# Shaping a nanobody against an archaeal DUF4332 protein

The surface covered by the binder was a patch of loops and adjoining helix, where hydrophobic side chains lay among charged ones. It belonged to a DUF4332 domain-containing protein from Candidatus Lokiarchaeota archaeon, and the sequence used may be just one domain of that protein. The binder was a nanobody of 125 residues. Every structure and binding effect described here was computed, not measured.

Target sequence: MEIIKYLGDLLAEKLDIKPAAARGLLKLGIMDRFGPFKVLNQLNFNDYKEVIQHEVKNRLELLEISNIEAIIEWLINSLVENQSIITLGEV

Starting nanobody: QVQLVESGGGLVQTGGSLRLSCAASGRTFDIRYMGWFRQAPGKEREFVSSISSNGVVTFYANSVKGRFTISRDNAKNTVYLQMNSLKAEDTAVYYCAAVSDPDLPIRREEQYDYWGQGTQVTVSS

Here is the predicted structure of the unmutated complex.
Amino acid sequence: MEIIKYLGDLLAEKLDIKPAAARGLLKLGIMDRFGPFKVLNQLNFNDYKEVIQHEVKNRLELLEISNIEAIIEWLINSLVENQSIITLGEV
Amino acid sequence: QVQLVESGGGLVQTGGSLRLSCAASGRTFDIRYMGWFRQAPGKEREFVSSISSNGVVTFYANSVKGRFTISRDNAKNTVYLQMNSLKAEDTAVYYCAAVSDPDLPIRREEQYDYWGQGTQVTVSS
């Protein structure tokens, strides 16, 4: 759950929307990839990277948002740069 | 309260260009998206384009995509709509609008809290 909050806050900042709405978009991307019954705390870093690169990207495309590639790249870079902080919070 | 003032409308020939401006004043701190709607005579007001306050996200109606470009200058609290390759169908009153609490996508008229008075754009053939 800490990863979803972290990514949701970053996405909300870039999209200029409420954090709850951005977390909802991320959860929809997770559901698109793993289905509606996947337990979220079982996702690893690679799962989140794949969801961002594919399912979240697809959702942004359906919303016709501009600059999607830059947003996705920034989000991935932020996740990787802070991986140690997030992993410590998960332990 | 927020006031929106449009400018830059006028008469232009088919294929020509215009640039609309929308200056925001008042309590603009809370504005998260600004955009443009238009209303042709006898028609409902329709979405044209919108842009986030940080400038990262834009939306366009399919009818204007590739021809219109939205941008902003946050130092001036001003949003611009560059309209190229204008067609007779683009003739309308253009309204600037703003929202402080957006839900994506930012296309529906009822999402917008603040509205300008409108500026006329007329495209002659």
């Amino acid at each position: 759950m800490e990863i979803i909050k972290y990514l949701g806050d970053l996405l909300a900042e870039k999209l200029d929307i409420k954090p709850a709405a951005a977390r909802g978009l991320l959860k929809l991307g997770i559901m698109d990839r793993f289905g509606p019954f996947k337990v979220l705390n079982q996702l690893n870093f690679n799962d989140y990277k794949e969801v961002i690169q594919h399912e979240v990207k697809n959702r942004l495309e359906l919303l016709e948002i501009s600059n999607i590639e830059a947003i996705i790249e920034w989000l991935i870079n932020s996740l990787v740069e802070n991986q140690s902080i997030i992993t410590l919070g998960e332990v | 309260q927020v006031q929106l003032v449009e400018s830059g409308g006028g008469l232009v020939q088919t294929g020509g260009s215009l640039r609309l401006s929308c200056a925001a004043s008042g309590r603009t701190f809370d504005i998260r998206y600004m955009g443009w709607f238009r209303q042709a005579p006898g028609k409902e007001r329709e979405f044209v384009s919108s842009i986030s306050s940080n400038g990262v996200v834009t939306f366009y109606a399919n009818s204007v995509k590739g021809r219109f470009t939205i941008s902003r200058d946050n130092a001036k609290n001003t949003v611009y709509l560059q309209m190229n390759s204008l067609k007779a169908e683009d003739t309308a009153v253009y309204y600037c609008a703003a929202v402080s609490d957006p839900d994506l996508p930012i296309r529906r008229e009822e999402q917008y809290d603040y509205w300008g008075q409108g500026t006329q754009v007329t495209v002659s053939s």

Numbering runs sequentially along each chain, with no antibody scheme. At the start, the nanobody's CDR1 loop met the target's Leu15 and Asp16. CDR2 spanned target residues 13 to 16 and 64 to 71, while CDR3 reached the target's Leu15, Ile17, Lys18, Leu63 and Glu64. Each mutant carried one or two swaps in the nanobody and was compared with the running best from which it was made.

## 1. Arg32 to His

The change was Arg32 to His, and the predicted hold on the target was tighter. In CDR1, arginine had rested against the target's Asp16 and formed a salt bridge with it. Histidine stayed against Asp16 and made a hydrogen bond instead, which suggested that a full positive charge was not essential here. This mutant became the running best.

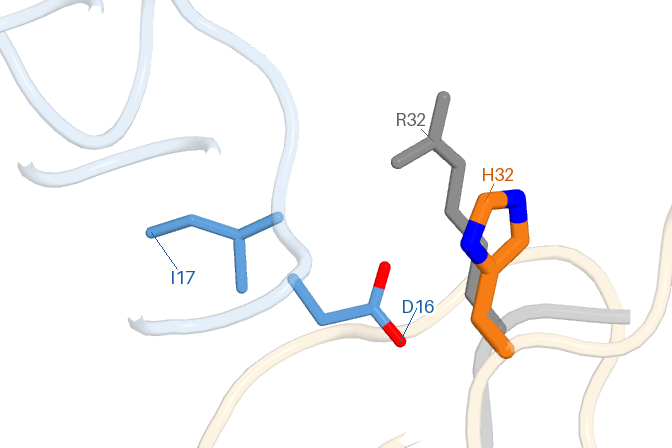
Arg32 to His near the target's Asp16 and Ile17, with the old side chain gray, the new one orange and target residues blue. The close-ups each come from a single predicted structure, whose polar contacts are dashed; the text follows the consensus of the predictions, so the two can differ.

## 2. Val56 to Thr and Val57 to Pro

With Val56 to Thr and Val57 to Pro, the binder was expected to bind less tightly. In CDR2, Val56 had touched the target's Lys14 and Ile71 and hydrogen-bonded to Asn67 through its backbone, while Val57 lay against Leu15 and Ile65. The mutant could not be placed reliably. Threonine adds polarity and proline constrains the backbone, so either might have disturbed this largely hydrophobic fit. Both swaps were dropped.

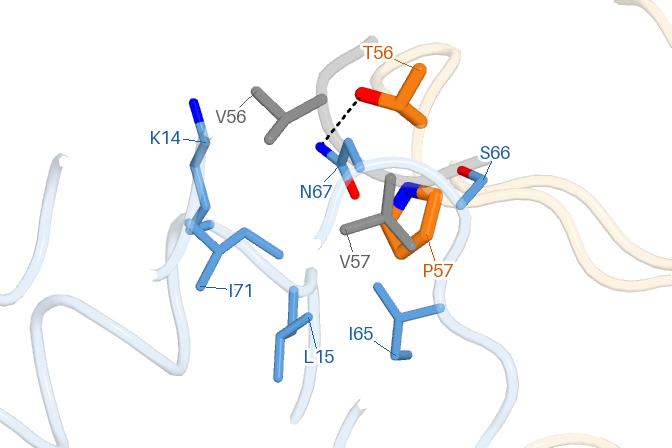
Val56 to Thr and Val57 to Pro, with the target's Lys14, Leu15, Ile65 and Ile71.

## 3. Val57 to Phe and Phe59 to Tyr

Val57 to Phe with Phe59 to Tyr was flagged for a possible large loss of predicted affinity. Val57 had sat against the target's Leu15 and Ile65, and Phe59, also in CDR2, against Glu64 and Ile65. No dependable binding geometry emerged. An aromatic ring may have been too bulky at 57, although the added hydroxyl at 59 could also have contributed. Neither swap was kept.

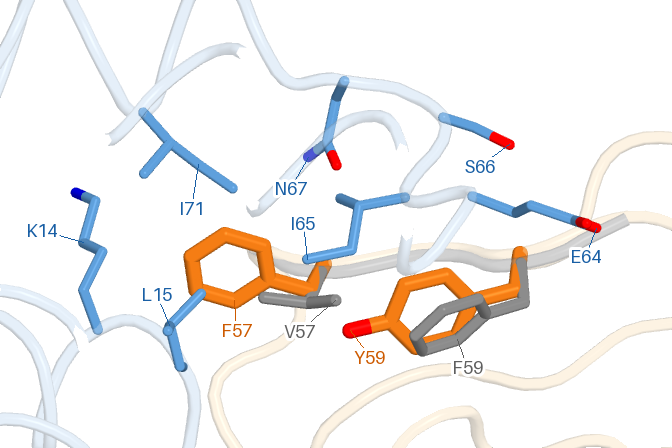
Val57 to Phe and Phe59 to Tyr, laid onto the earlier pose near the target's Leu15, Glu64 and Ile65.

## 4. Val56 to Tyr and Val57 to Asp

For the mutant combining Val56 to Tyr and Val57 to Asp, computed affinity declined sharply. Its position on the target was uncertain, so no new contacts could be read. Placing a carboxylate against the target's Leu15 and Ile65 would probably be costly, since it would give up water without gaining a partner. Tyrosine might also have crowded the target's Lys14 and Ile71. The running best stood.

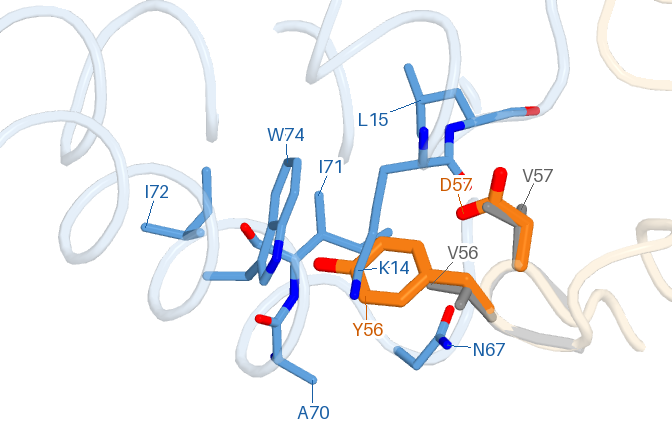
Val56 to Tyr and Val57 to Asp, laid onto the earlier pose near the target's Lys14, Leu15, Asn67 and Ile71.

## 5. Ser52 to Lys and Phe59 to Leu

The mutant with Ser52 to Lys and Phe59 to Leu was classed as strongly affinity-reducing in the prediction. Ser52 in CDR2 had fitted against the target's Asp16, and Phe59 against Glu64 and Ile65. The model gave no trustworthy arrangement for the mutant. Lysine complements aspartate in charge but may have been too long for the space, and the effect of leucine could not be separated. Both were discarded.

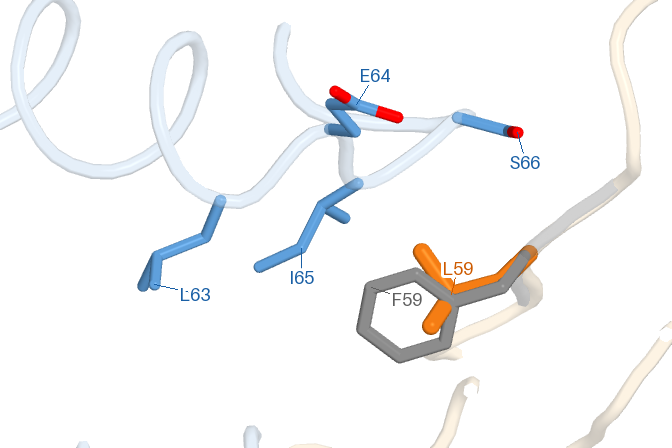
Phe59 to Leu, laid onto the earlier pose beside the target's Leu63, Glu64, Ile65 and Ser66.

## 6. Asn54 to Gly and Pro102 to Gly

Asn54 to Gly and Pro102 to Gly sent predicted binding far below the running best. Asn54 in CDR2 had hydrogen-bonded to the backbone of the target's Glu13 and Lys14, whereas Pro102 in CDR3 had only grazed Asp16. The mutant found no convincing placement. Losing the amide, or making two loops more flexible, could have been responsible. Neither glycine was retained.

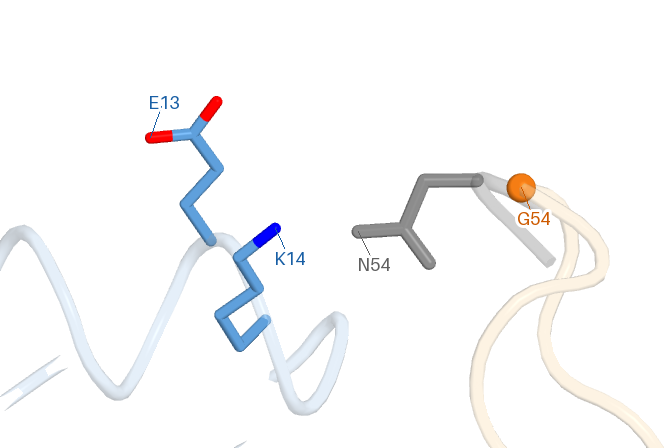
Asn54 to Gly beside the target's Glu13 and Lys14.

## 7. Gly55 to Glu

The change was Gly55 to Glu, and the modelled grip tightened. Neither residue at this CDR2 position made lasting contact with the target. The gains appeared in CDR3, where Pro102 met the target's Ile17 and formed a backbone-to-backbone hydrogen bond with Lys18, and Leu104 reached Ile65. The effect was presumably indirect, since the contacts did not show how it arose. Glu55 joined His32 in the running best.

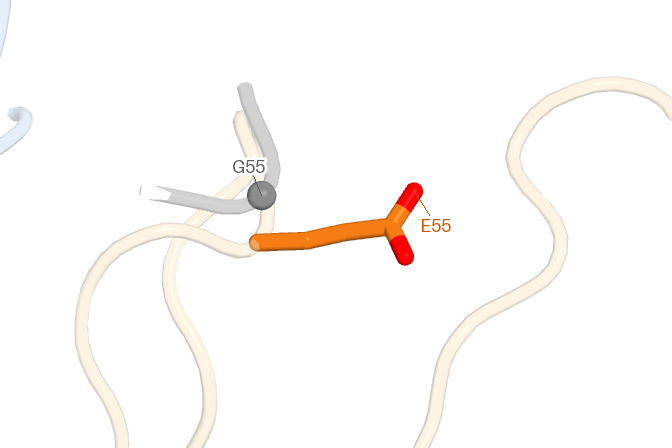
Gly55 to Glu, with no target residue near enough to be drawn.

## 8. Asn54 to Asp

With Asn54 to Asp, the binder was expected to bind much less tightly. The hydrogen bonds to the backbone of the target's Glu13 and Lys14 faded to a glancing touch, although the binder's Tyr33 gained packing against Leu15. Aspartate matches asparagine in size but lacks its hydrogen-bond donor, and its charge may have been unwelcome near the target's Glu13 and Asp16. This single swap pointed to the amide as important, and Asn54 stayed.

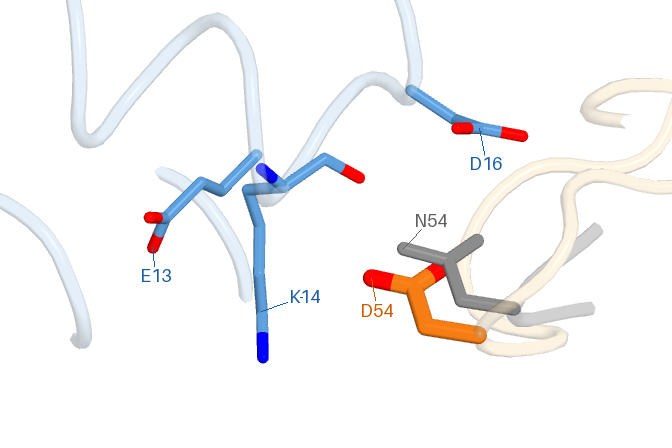
Asn54 to Asp among the target's Glu13, Lys14 and Asp16.

## 9. Phe59 to Tyr and Asp101 to Ser

Phe59 to Tyr with Asp101 to Ser raised a flag for a possible steep drop in computed affinity. Tyrosine preserved the contacts with the target's Glu64 and Ile65 and added a hydrogen bond to the Leu63 backbone. Ser101 in CDR3 still touched the target's Lys18, but the salt bridge passed to the binder's Asp103.

The binder's Leu104 lost the target's Ile17 and Ile65, which Pro105 picked up, and framework Lys65 lost its salt bridge to the target's Glu64. This rearrangement may have outweighed the new bond, though neither swap could be blamed alone. Both were dropped.

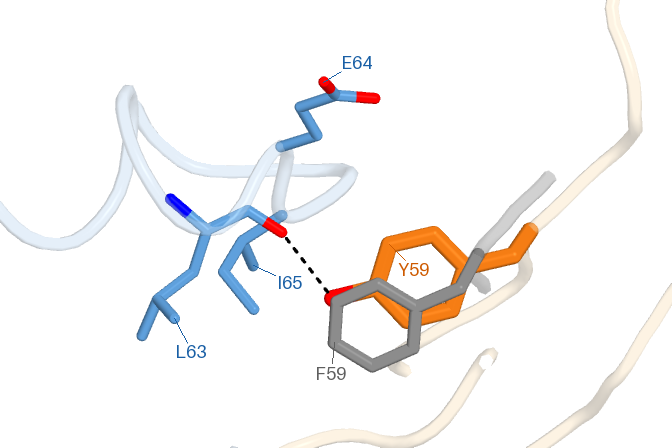
Phe59 to Tyr beside the target's Leu63, Glu64 and Ile65.

## 10. Thr58 to Val

For the Thr58 to Val mutant, predicted affinity held about steady. Threonine in CDR2 had hydrogen-bonded to the target's Ser66 through both backbone and side chain. Valine, similar in shape but without a hydroxyl, kept only the backbone bond. The hydroxyl therefore seemed to contribute little. The running best kept Thr58.

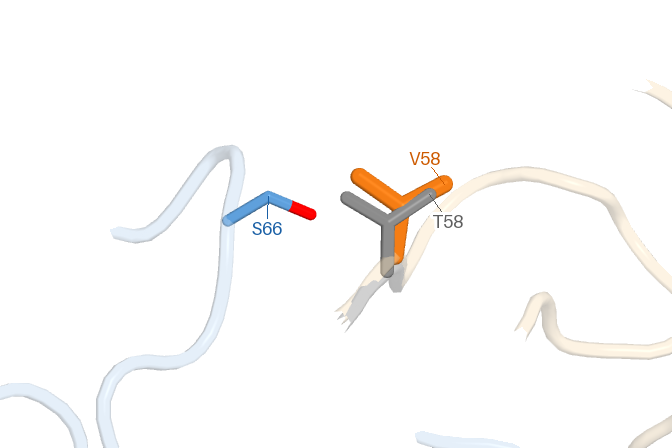
Thr58 to Val beside the target's Ser66.

## 11. Val57 to Ala

The Val57 to Ala mutant was classed as greatly affinity-reducing by the computation. Valine had contacted the target's Leu15 and Ile65 together, bridging both stretches of the site. With alanine, the complex could no longer be modelled with confidence. Together with the earlier paired swaps to proline, phenylalanine and aspartate, this suggested a need for a hydrophobic side chain of about valine's size and shape. Val57 remained.

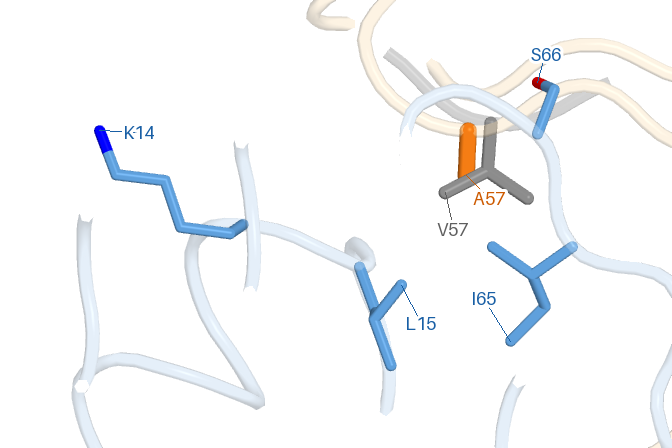
Val57 to Ala near the target's Lys14, Leu15, Ile65 and Ser66.

## 12. Tyr33 to Thr and Asp103 to His

Tyr33 to Thr and Asp103 to His left predicted binding far down on the running best. Tyr33 in CDR1 had hydrogen-bonded to the target's Leu15 backbone and leaned on Asp16, while Asp103 had only brushed Ile17, Lys18 and Ala21. No reliable pose was obtained. Threonine probably could not match tyrosine's reach, but removing a negative charge near Lys18 may also have mattered. Neither swap went forward.

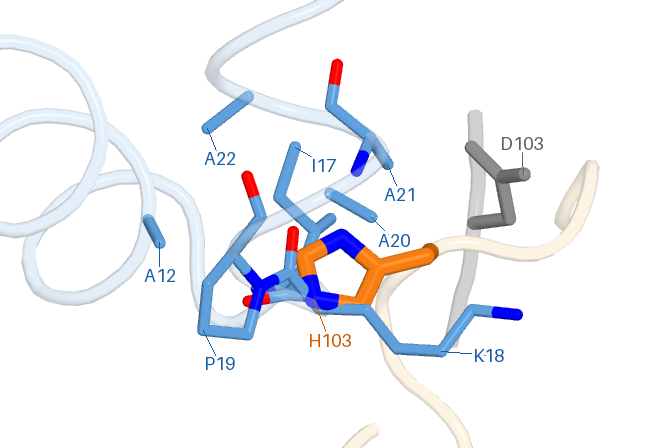
Asp103 to His, laid onto the earlier pose near the target's Ile17, Lys18 and Ala21.

## 13. Asn54 to Gln and Val56 to Met

The changes were Asn54 to Gln and Val56 to Met, and the computed hold was looser. Glutamine lay against the target's Glu13 and kept the bond to its backbone, but lost the bond to Lys14. Methionine retained valine's contact with Ile71 and backbone bonds to Ser66 and Asn67, and also touched Lys14. The longer amide may have fitted less well, though methionine's share was unknown. Both were set aside.

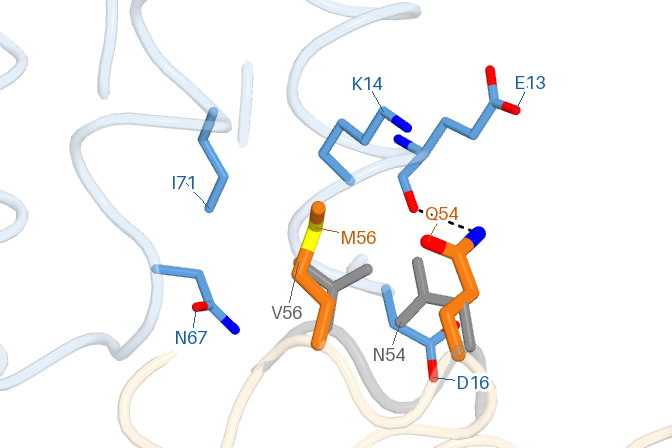
Asn54 to Gln and Val56 to Met, with the target's Glu13, Lys14, Asn67 and Ile71.

## 14. His32 to Arg and Phe59 to Ile

With His32 to Arg and Phe59 to Ile, the binder was expected to bind more tightly. Arginine restored the salt bridge to the target's Asp16. Isoleucine only skimmed Glu64, where phenylalanine had covered both Glu64 and Ile65. The binder's Thr58 gained a backbone-to-backbone bond with the target's Ser66, and Asp103 a salt bridge with Lys18, while Leu104 lost Ile65.

A smaller residue at 59 may have let CDR2 settle closer, but neither swap was isolated here. Since histidine had earlier outdone arginine, the preference at 32 may have depended on context. Both swaps entered the running best.

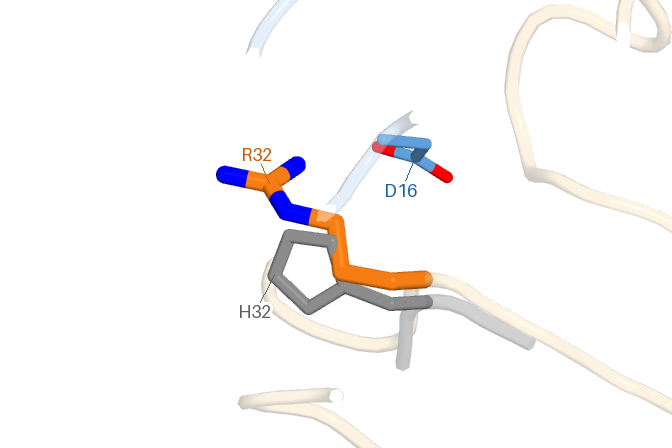
His32 to Arg beside the target's Asp16.

## 15. Ile106 to Leu and Glu109 to Pro

Ile106 to Leu with Glu109 to Pro was flagged for a possible gain in predicted affinity. In CDR3, Ile106 had scarcely reached the target's Ile17, and Leu106, Glu109 and Pro109 made no persistent contact. The binder's Asp103 gained contact with the target's Ala21 and lost its salt bridge to Lys18. These shifts did not explain the result, although proline might have stiffened the loop. Both swaps were carried forward.

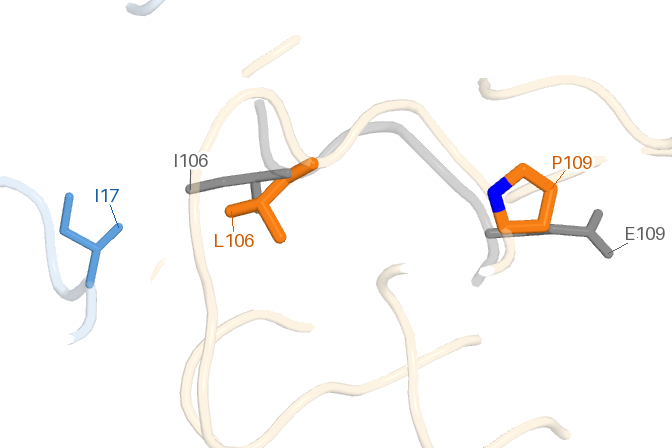
Ile106 to Leu and Glu109 to Pro, with the target's Ile17.

## 16. Thr58 to Ile

For the Thr58 to Ile mutant, modelled affinity fell steeply. Isoleucine kept the backbone bonds to the target's Ser66 and lost the side-chain bond. The binder's Val56 lost its bond to Ser66, Ile59 its contact by then with Ile65, and Asp103 its contact with Ala21, while Val56 gained the target's Lys14 and Leu104 regained Ile65. Because valine had been tolerated in an earlier background, extra bulk was a likelier cause than the missing hydroxyl. Thr58 stayed.

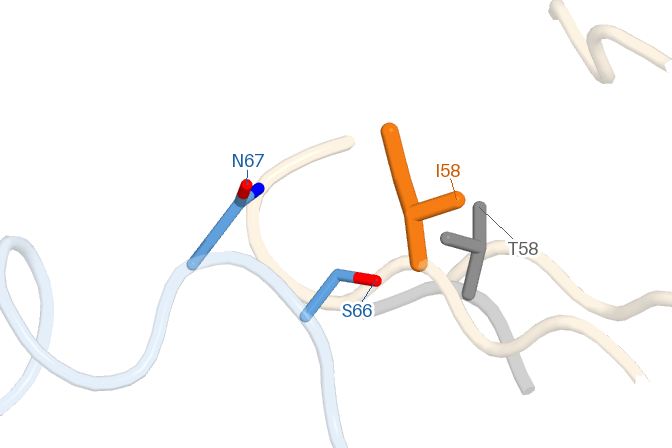
Thr58 to Ile beside the target's Ser66 and Asn67.

## 17. Ile59 to Phe and Pro102 to Trp

The mutant with Ile59 to Phe and Pro102 to Trp was classed as strongly affinity-reducing in the model. Phenylalanine touched the target's Glu64 as well as Ile65. Tryptophan lay against Asp16 and Ile17 but lacked proline's backbone bond with Lys18, and the binder's Asp103 came away from Lys18 and Ala21. The large ring may have displaced CDR3, though the swap at 59 could have shared the cost. Neither was kept.

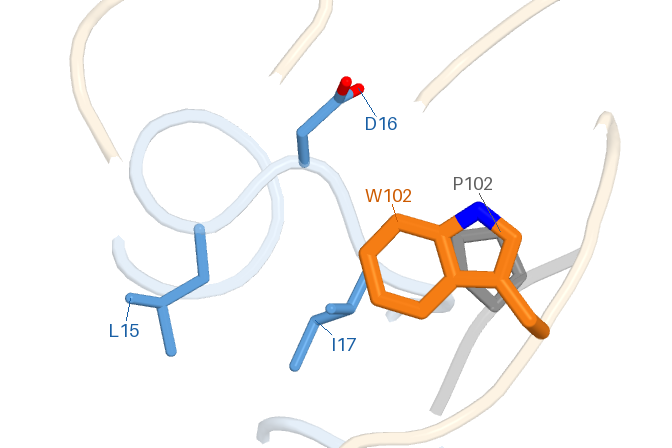
Pro102 to Trp near the target's Leu15, Asp16 and Ile17.

## The final design and what the target asked for

The best design overall was mutant 15. It differed from the start by Gly55 to Glu, Phe59 to Ile, Ile106 to Leu and Glu109 to Pro, with position 32 back at arginine. It was predicted to bind far better than the starting nanobody, through a confidently modelled interface.

Final nanobody: QVQLVESGGGLVQTGGSLRLSCAASGRTFDIRYMGWFRQAPGKEREFVSSISSNEVVTIYANSVKGRFTISRDNAKNTVYLQMNSLKAEDTAVYYCAAVSDPDLPLRRPEQYDYWGQGTQVTVSS

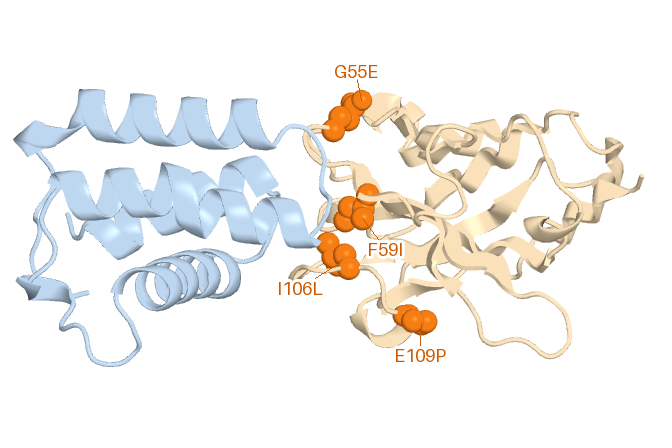
The whole final complex, with the target pale blue, the binder pale orange and the side chains that differ from the start as orange spheres.

The predictions favored a closely fitted CDR2, and single swaps gave the clearest evidence. The binder needed valine at 57 against the target's Leu15 and Ile65, and the asparagine amide at 54 for the backbone of Glu13 and Lys14. Position 58 suited a compact threonine or valine, with its backbone bonded to the target's Ser66. Less firmly, the models favored Val56 against the target's Ile71 and Ile59 against Ile65.

Around the target's Asp16, the favored arrangement was arginine or histidine at binder position 32, supported by Tyr33, Ser52 and Ser53. In CDR3, Asp101, Pro102 and Asp103 gathered around the target's Lys18, and Leu104 covered Ile17 and Leu63. The binder's Arg107 and framework Lys65 supplied positive partners for the target's Glu64. These roles rested mostly on modelled contacts. Glu55, and Leu106 with Pro109, were favored without steadily touching the target.

The predictions argued against shrinking position 57, putting a negative charge at 54 or enlarging 58. Paired swaps also cautioned against bulk or charge at 52 and 57, shortening Tyr33 and replacing Pro102. Overall, they favored side chains that preserved the backbone hydrogen bonds and the snug hydrophobic fit over larger ones that merely touched more of the target.